# Side-chain requirements of a minibinder against a Gemmatimonas four-helix bundle protein

The binder covered a surface of the target, a four-helix bundle protein from Gemmatimonas sp., formed by two helical stretches and an N-terminal loop. Arginines were interspersed there with nonpolar side chains.

Target sequence: MLLPLWGMQDFRRLLVWRQAHDLAVATIRITARVPRGNAELVSQVRRATASIGANIAEGAQRTTSAQFAHFLGIALASLAEAHNHLLLLRDAQLMNSAHAQDLLAKIDRLRPMLLNLQARVRAAATVTAASPRPHTHPSPSTHDPQP

Starting 94-residue minibinder: MDIEKFMANFAIQFGGNEESLKAFKEVGEKIENAKSEEEVKALFEEAAEKLIYFFKKEYEDANFSDDFLKEIEEIIKEFFEEAADQYIEEKKKQ

A model of the two together, with the target as the first chain:
């Protein structure tokens, strides 16, 4: 059972936000060194990494677990987009190999943290929607409250 | 600062299982009943150690490097040190 106090959260106290923010800052600094002629890819990866933290922060300000989980899903999609762009920059040799490895490691650390948080927030939304009602059976749903 | 809400935010990050919910609730109650600034600081340090424990347990299969784990520990300790200072300062204003 997740916490019943879902509502506006201080996103700065979420470890996933701190890690997303660090990734975005590192991406901005490292991509400043990408050779000229690659501005669109640089812009895309910067936008994708910044969007991760932005969506975490927006979701944390929403009032329901379902809304929070929705924005965490958008953050996960942005993380996958950032991952793709970083692989392109690395494999096209537009980024120093050690710097690319550093950013990719940040992606790999952030992914399980985001997935776990989203799963927990979704479980809270499911439990809230499945709250027992006297003498009714939730026929189309077969979920139990999480332990 | 609302200690119950502060502690609840950290339990969310670790799945809110019975063990983590109980641990953070117990520490929060001790903080509310603390009788000195030294006791408050020690209890916030205890809360930080519990969060570090639950983080490491949650992600033991993720193969995080020792350097990353040390970074996370430092962030967690900073959170709780700042929270302790804020809590103590707020109590002095009452």
């Amino acid at each position: 059972m997740l916490l019943p106090l879902w509502g506006m959260q201080d996103f700065r106290r979420l470890l996933v936000w701190r890690q997303a923010h660090d990734l975005a800052v590192a991406t901005i600094r490292i991509t400043a060194r990408v050779p000229r002629g690659n501005a669109e890819l640089v812009s895309q990866v910067r936008r994708a990494t910044a969007s991760i933290g932005a969506n975490i922060a927006e979701g944390a300000q929403r009032t329901t677990s379902a809304q929070f989980a929705h924005f965490l899903g958008i953050a996960l999609a942005s993380l996958a987009e950032a991952h793709n762009h970083l692989l392109l920059l690395r494999d096209a040799q537009l980024m120093n190999s050690a710097h690319a490895q550093d950013l990719l490691a940040k992606i790999d650390r952030l992914r399980p943290m985001l997935l776990n948080l989203q799963a927990r927030v979704r479980a809270a939304a499911t439990v809230t929607a499945a709250s027992p009602r006297p003498h009714t059976h939730p026929s189309p749903s077969t979920h139990d409250p999480q332990p | 600062m609302d200690i119950e809400k502060f502690m609840a935010n950290f339990a969310i990050q670790f799945g809110g299982n019975e063990e983590s919910l109980k641990a953070f609730k117990e520490v929060g109650e001790k903080i509310e009943n603390a009788k000195s600034e030294e006791e408050v600081k020690a209890l916030f340090e205890e809360a930080a150690e519990k969060l570090i424990y639950f983080f490491k347990k949650e992600y033991e299969d993720a193969n995080f490097s020792d350097d990353f784990l040390k970074e996370i520990e430092e962030i967690i300790k900073e959170f709780f040190e700042e929270a302790a200072d804020q809590y103590i300062e707020e109590k002095k204003k009452q």

All structures and effects on binding described here came from computation, not experiment. Each variant was made from the best design so far, termed the parent.

## Helix 3 and its flanking contacts

The first variant carried glycine in place of Glu58 and aspartate in place of Glu78. Glu58 had bonded to target Asn116 and Arg120, and Glu78 to target Arg18. Predicted binding was much weaker, and the binder could not be placed reliably. Lost salt bridges or a glycine-loosened helix may have contributed, but neither substitution was isolated.

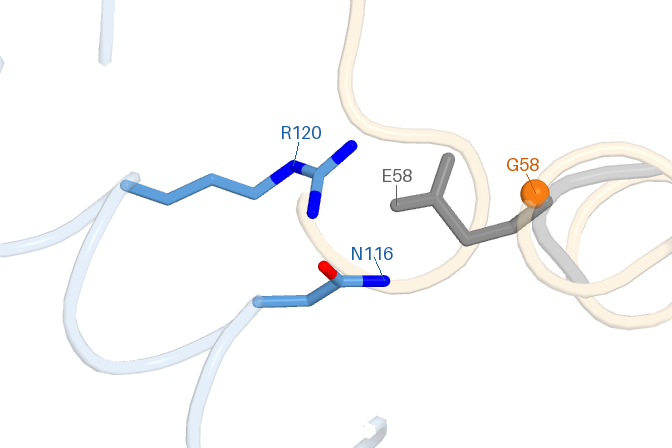
Glycine (orange) in place of Glu58 (gray), overlaid on the parent's pose, with target Asn116 and Arg120 (blue). In every panel, a dashed line is a polar contact in that particular model; the text goes by what most predictions agree on, which may be fewer bonds.

Asparagine in place of Tyr59 changed a helix 3 residue lying against target Pro112, Met113 and Asn116. This was predicted to be deleterious. No dependable complex emerged; asparagine was probably too small and polar to cover that patch.

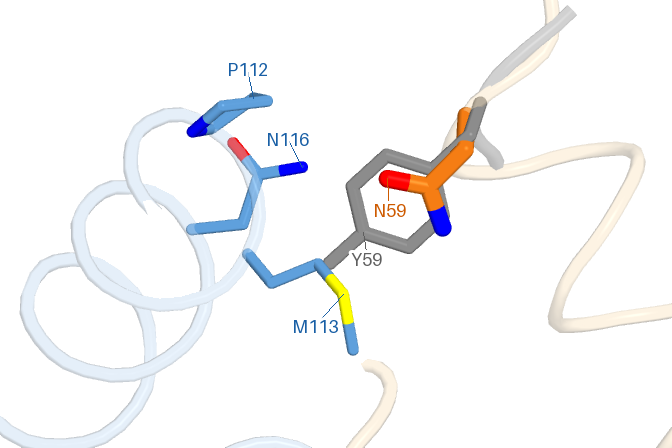
Asparagine in place of Tyr59, on the parent's pose, with target Pro112, Met113 and Asn116.

In helix 1, Gln13 touched target Leu14 and hydrogen-bonded to the target backbone at Arg13 and Leu15. Aspartate in its place was expected to reduce affinity. The binding mode became uncertain, perhaps because aspartate is shorter and cannot donate hydrogen bonds.

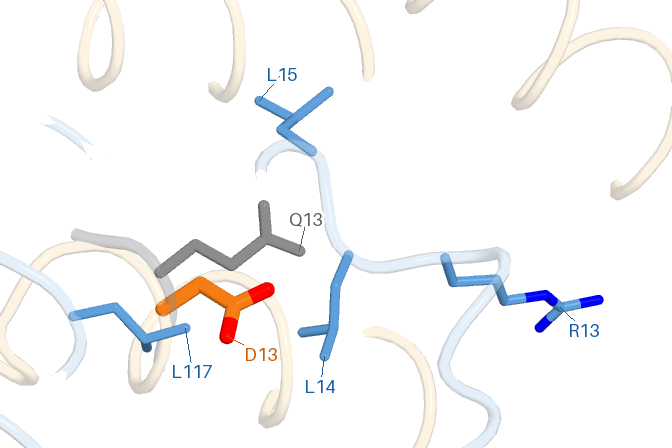
Aspartate in place of Gln13, on the parent's pose, with target Arg13, Leu14 and Leu15.

Histidine in place of Phe68, a helix 4 residue resting against target Gln19 and Arg109, was predicted to be harmful. Histidine hydrogen-bonded to Arg109 but left Gln19, suggesting that the bond did not repay the lost nonpolar surface.

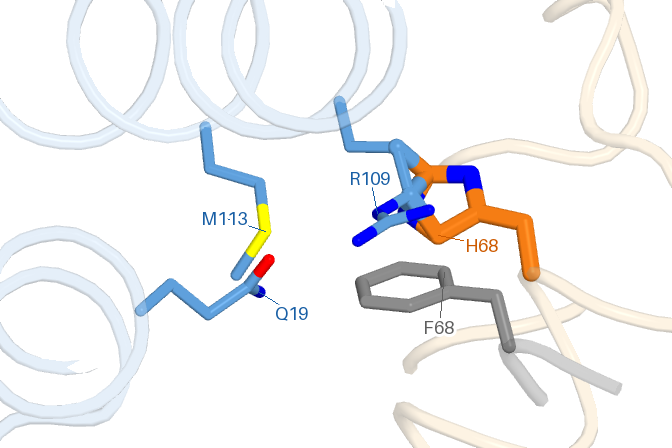
Histidine in place of Phe68, with target Gln19 and Arg109.

Aspartate in place of Glu58 shortened the side chain that reached target Asn116 and Arg120. Predicted binding was stronger, and this variant became the parent. Asp58 gave up Asn116 but kept the salt bridge, while the backbone of binder Gly15 gained a hydrogen bond to Arg120. The shorter acid may have held that arginine nearer the binder.

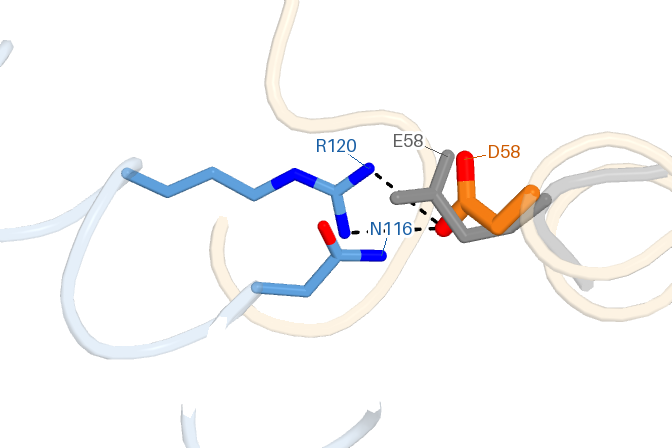
Aspartate in place of Glu58, with target Asn116 and Arg120.

## The faces of helices 3 and 4

Tyrosine in place of Phe79 added a hydroxyl to a helix 4 ring contacting target Arg13 and Arg18. The substitution was predicted to be neutral and was not retained. A new hydrogen bond to the backbone of target Arg12 possibly offset the loss of contact with Arg18.

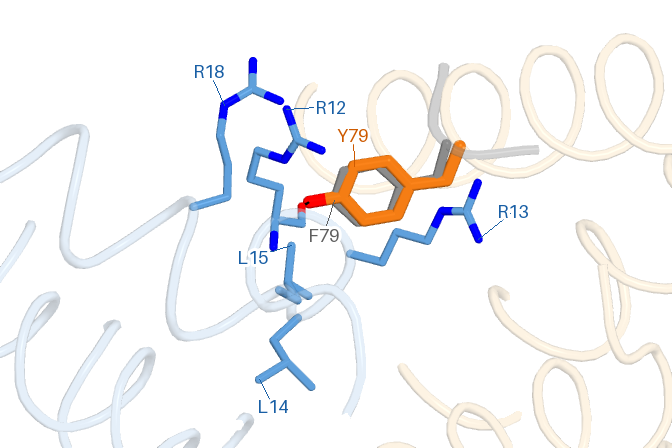
Tyrosine in place of Phe79, with target Arg12, Arg13 and Arg18.

In this parent, Tyr59 covered target Pro112 and Met113 and hydrogen-bonded to Asn116. Arginine in its place was predicted to be highly damaging. The complex could not be modelled with confidence. Like asparagine, arginine lacks the ring this patch seemed to favor, and nearby target arginines may have repelled it.

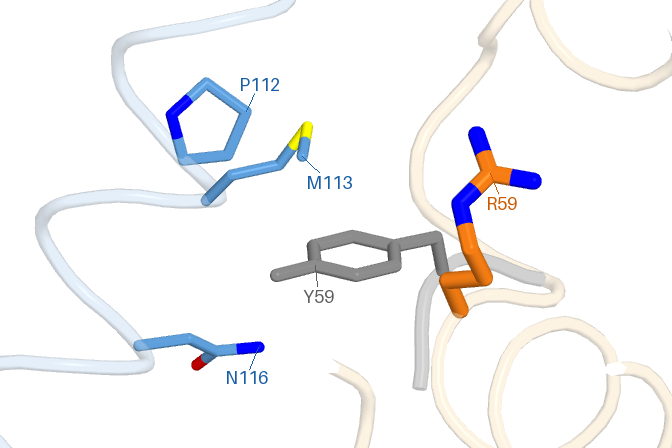
Arginine in place of Tyr59, on the parent's pose, with target Pro112, Met113 and Asn116.

Histidine in place of Lys5, which grazed target Gly7 and Gln9, was combined with glutamate in place of Phe68, the partner of target Gln19 and Arg109. The pair was expected to reduce affinity sharply. The binder shifted, His5 made no stable contact, and Glu68 kept only Arg109. Losing the ring plausibly mattered, although the two effects were inseparable.

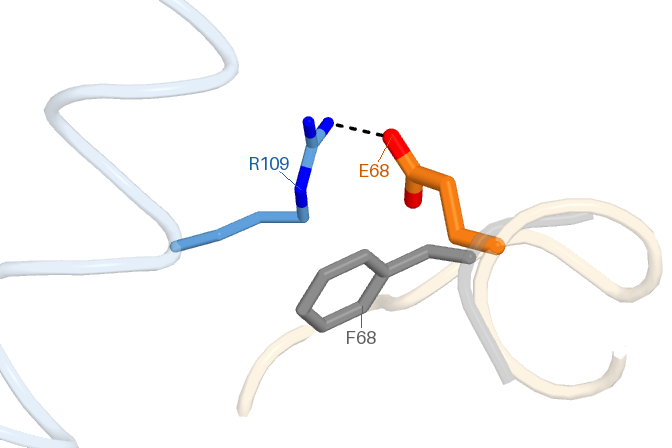
Glutamate in place of Phe68 beside target Arg109, with the parent overlaid on the new pose.

Tyrosine in place of Gln86 altered a helix 4 residue hydrogen-bonded to target Arg13. Predicted binding was weaker. The binder moved and the ring met target Pro4 instead, apparently a poor exchange for that bond.

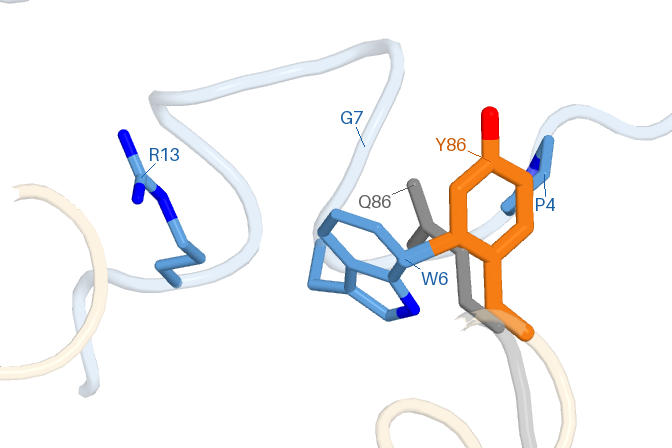
Tyrosine in place of Gln86, with target Pro4 and Arg13.

## Helix 1 and the target's N-terminal region

Tryptophan in place of Gln13 enlarged a residue that touched target Leu14 and hydrogen-bonded to Leu15 and Arg120. This was predicted to be strongly deleterious. No reliable placement was found, as might happen if the indole were too bulky for the site.

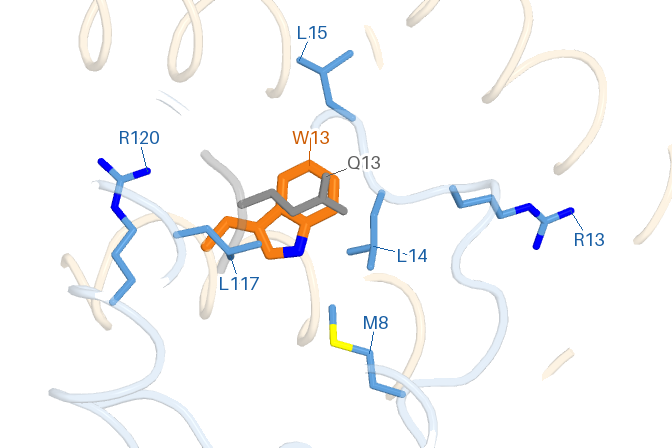
Tryptophan in place of Gln13, on the parent's pose, with target Leu14, Leu15 and Arg120.

Isoleucine in place of Phe10, which only brushed target Arg13, was predicted to be harmful. Ile10 found no lasting partner, the binder shifted, and its Phe6 and Gln86 both lost Arg13. The ring may therefore have supported neighboring contacts.

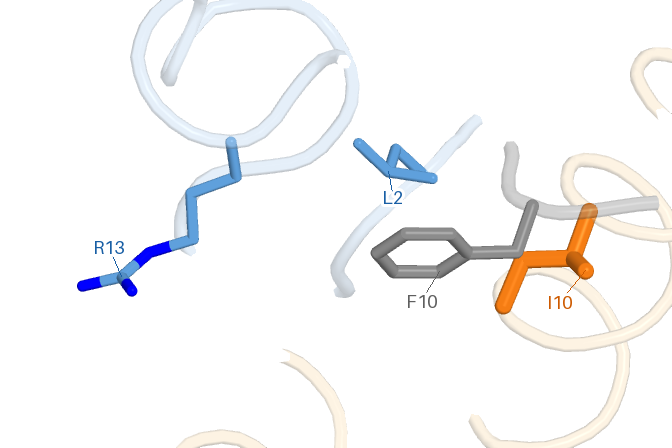
Isoleucine in place of Phe10, with target Leu2 and Arg13.

Binder Ile12 lightly touched target Leu3, Arg120 and Val121. With serine in its place, predicted binding was far weaker, and the binder's position was uncertain. Such sparse contacts did not explain so large an effect, though serine's polarity and lower helix propensity might.

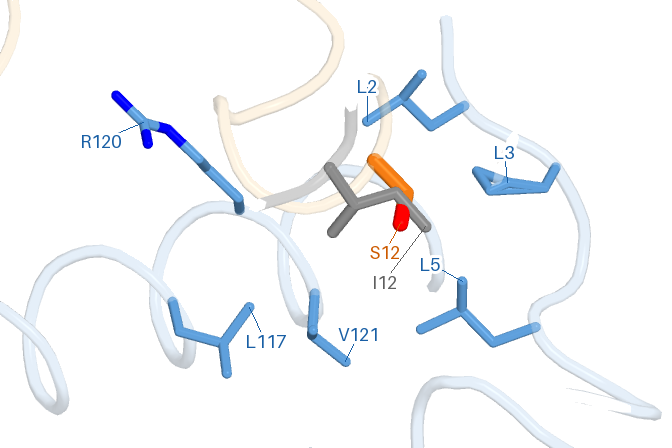
Serine in place of Ile12, on the parent's pose, with target Leu3, Arg120 and Val121.

Arginine in place of Lys5, on the fringe of target Gly7 and Gln9, accompanied isoleucine in place of Phe79, which lay against target Arg13 and Arg18. Together they were expected to enhance affinity, and both were carried forward. Arg5 skimmed the target loop and Ile79 retained Arg13. Binder Ile12 gained target Pro4 and Arg120, and binder Gln13 exchanged target Leu14 for Trp6. Helix 1 may have settled better, but this variant alone could credit neither substitution.

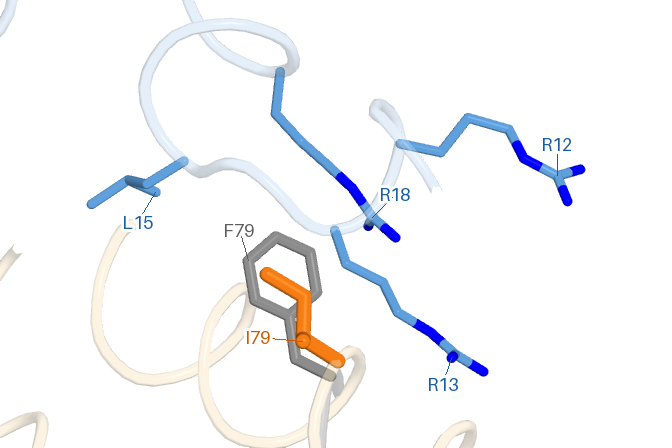
Isoleucine in place of Phe79, with target Arg13 and Arg18.

Leucine in place of Ala8, which contacted target Pro4, was paired with proline in place of Leu21, which grazed target Leu3. The combination was predicted to be damaging. Leu8 reached Leu3, Pro21 had no steady partner, and binder Ile12 lost Pro4 and Arg120. Crowding by leucine or distortion of helix 2 by proline could have been responsible.

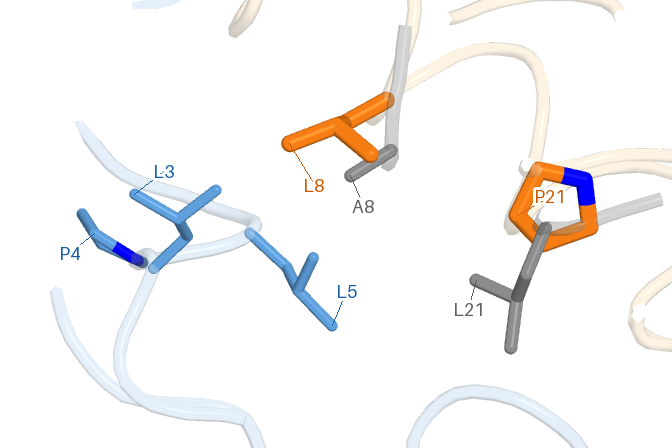
Leucine in place of Ala8 and proline in place of Leu21, with target Leu3, Pro4 and Leu5.

Lysine in place of Arg5, which skimmed target Leu5, Gly7 and Met8, restored the original residue. This was predicted to be harmless but no improvement, so the parent kept arginine. Lysine contacted Gly7 and hydrogen-bonded to the Met8 backbone. Since either base served, the earlier gain probably came from Ile79.

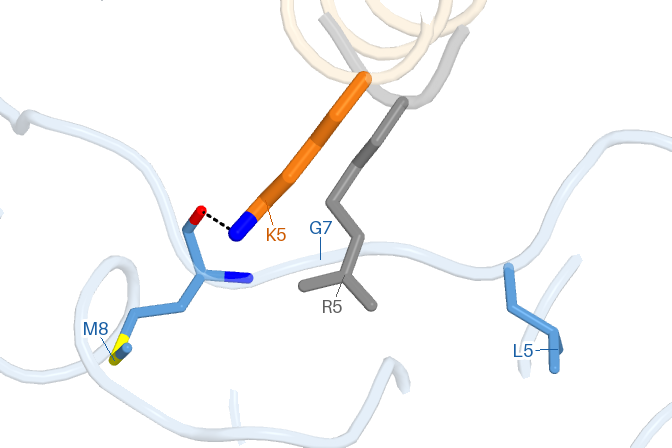
Lysine in place of Arg5, with target Leu5, Gly7 and Met8.

Aspartate in place of Phe6, a ring in marginal contact with target Arg13, was predicted to be beneficial and gave the new parent. Asp6 formed a salt bridge with that arginine, the likely source of the gain. Binder Phe10 and Gln13 also engaged Arg13, while contacts with target Pro4 were lost.

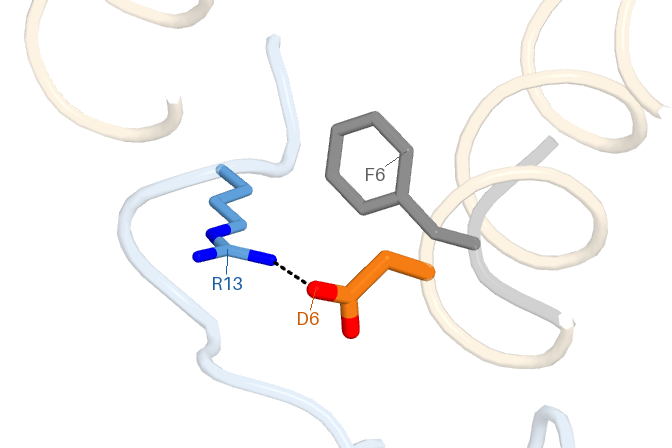
Aspartate in place of Phe6, with target Arg13.

Valine in place of Asn9 changed a residue nestled against target Trp6 and Gln9. The substitution was expected to reduce affinity. Valine kept Trp6 but traded Gln9 for Met8; its branched, nonpolar side chain perhaps suited both the helix and this partly polar site less well.

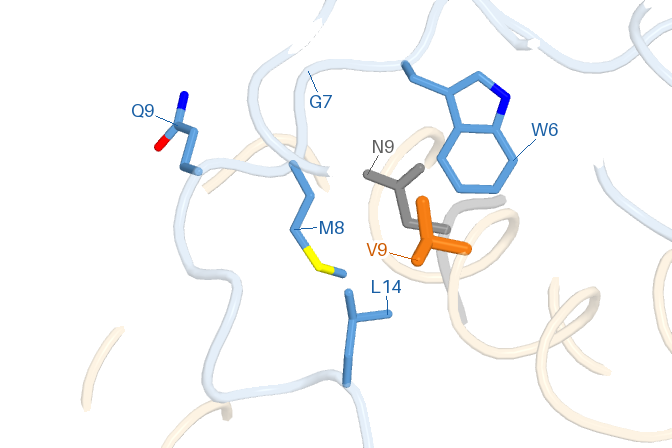
Valine in place of Asn9, with target Trp6, Met8 and Gln9.

Tryptophan in place of Gln13 was also examined in this parent, where glutamine touched target Leu14 and hydrogen-bonded to Arg13, Leu15 and Arg120. Predicted binding was much weaker. The indole lay against target Met8, Gln9 and Leu14 without those bonds, and the displaced binder lost its Asp6 salt bridge. Glutamine's reach and amide both seemed necessary.

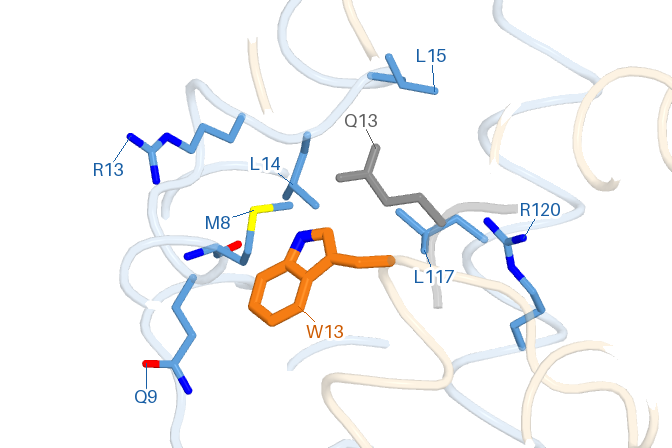
Tryptophan in place of Gln13, with target Met8, Gln9 and Leu14.

## The assembled interface

The best design carried Arg5, Asp6, Asp58 and Ile79. Its interface was modelled confidently, and its predicted binding was much stronger than that of the starting design.

Final sequence: MDIERDMANFAIQFGGNEESLKAFKEVGEKIENAKSEEEVKALFEEAAEKLIYFFKKDYEDANFSDDFLKEIEEIIKEIFEEAADQYIEEKKKQ

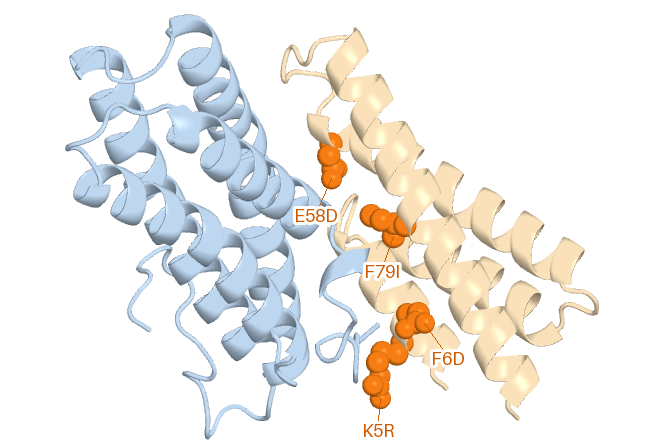
The final complex, with the target pale blue, the binder pale orange and the substituted side chains as orange spheres.

The predictions favored short acids at binder positions 6 and 58, facing target Arg13 and Arg120. They also favored amides: Gln13 along the target backbone, Asn9 beside target Trp6, and Gln86 bonded to target Arg13. Aromatic Tyr59 and Phe68 suited the patch around target Arg109, Pro112 and Met113, while binder Phe14, Phe55, Ile72 and Ile75, never varied, surrounded target Leu15. Isoleucine appeared preferable to a ring at position 79, and position 5 accepted lysine or arginine.

The same predictions argued against aspartate or tryptophan at position 13, against small polar or charged replacements at 59 and 68, and against treating Phe10 and Ile12 as dispensable because their contacts looked slight.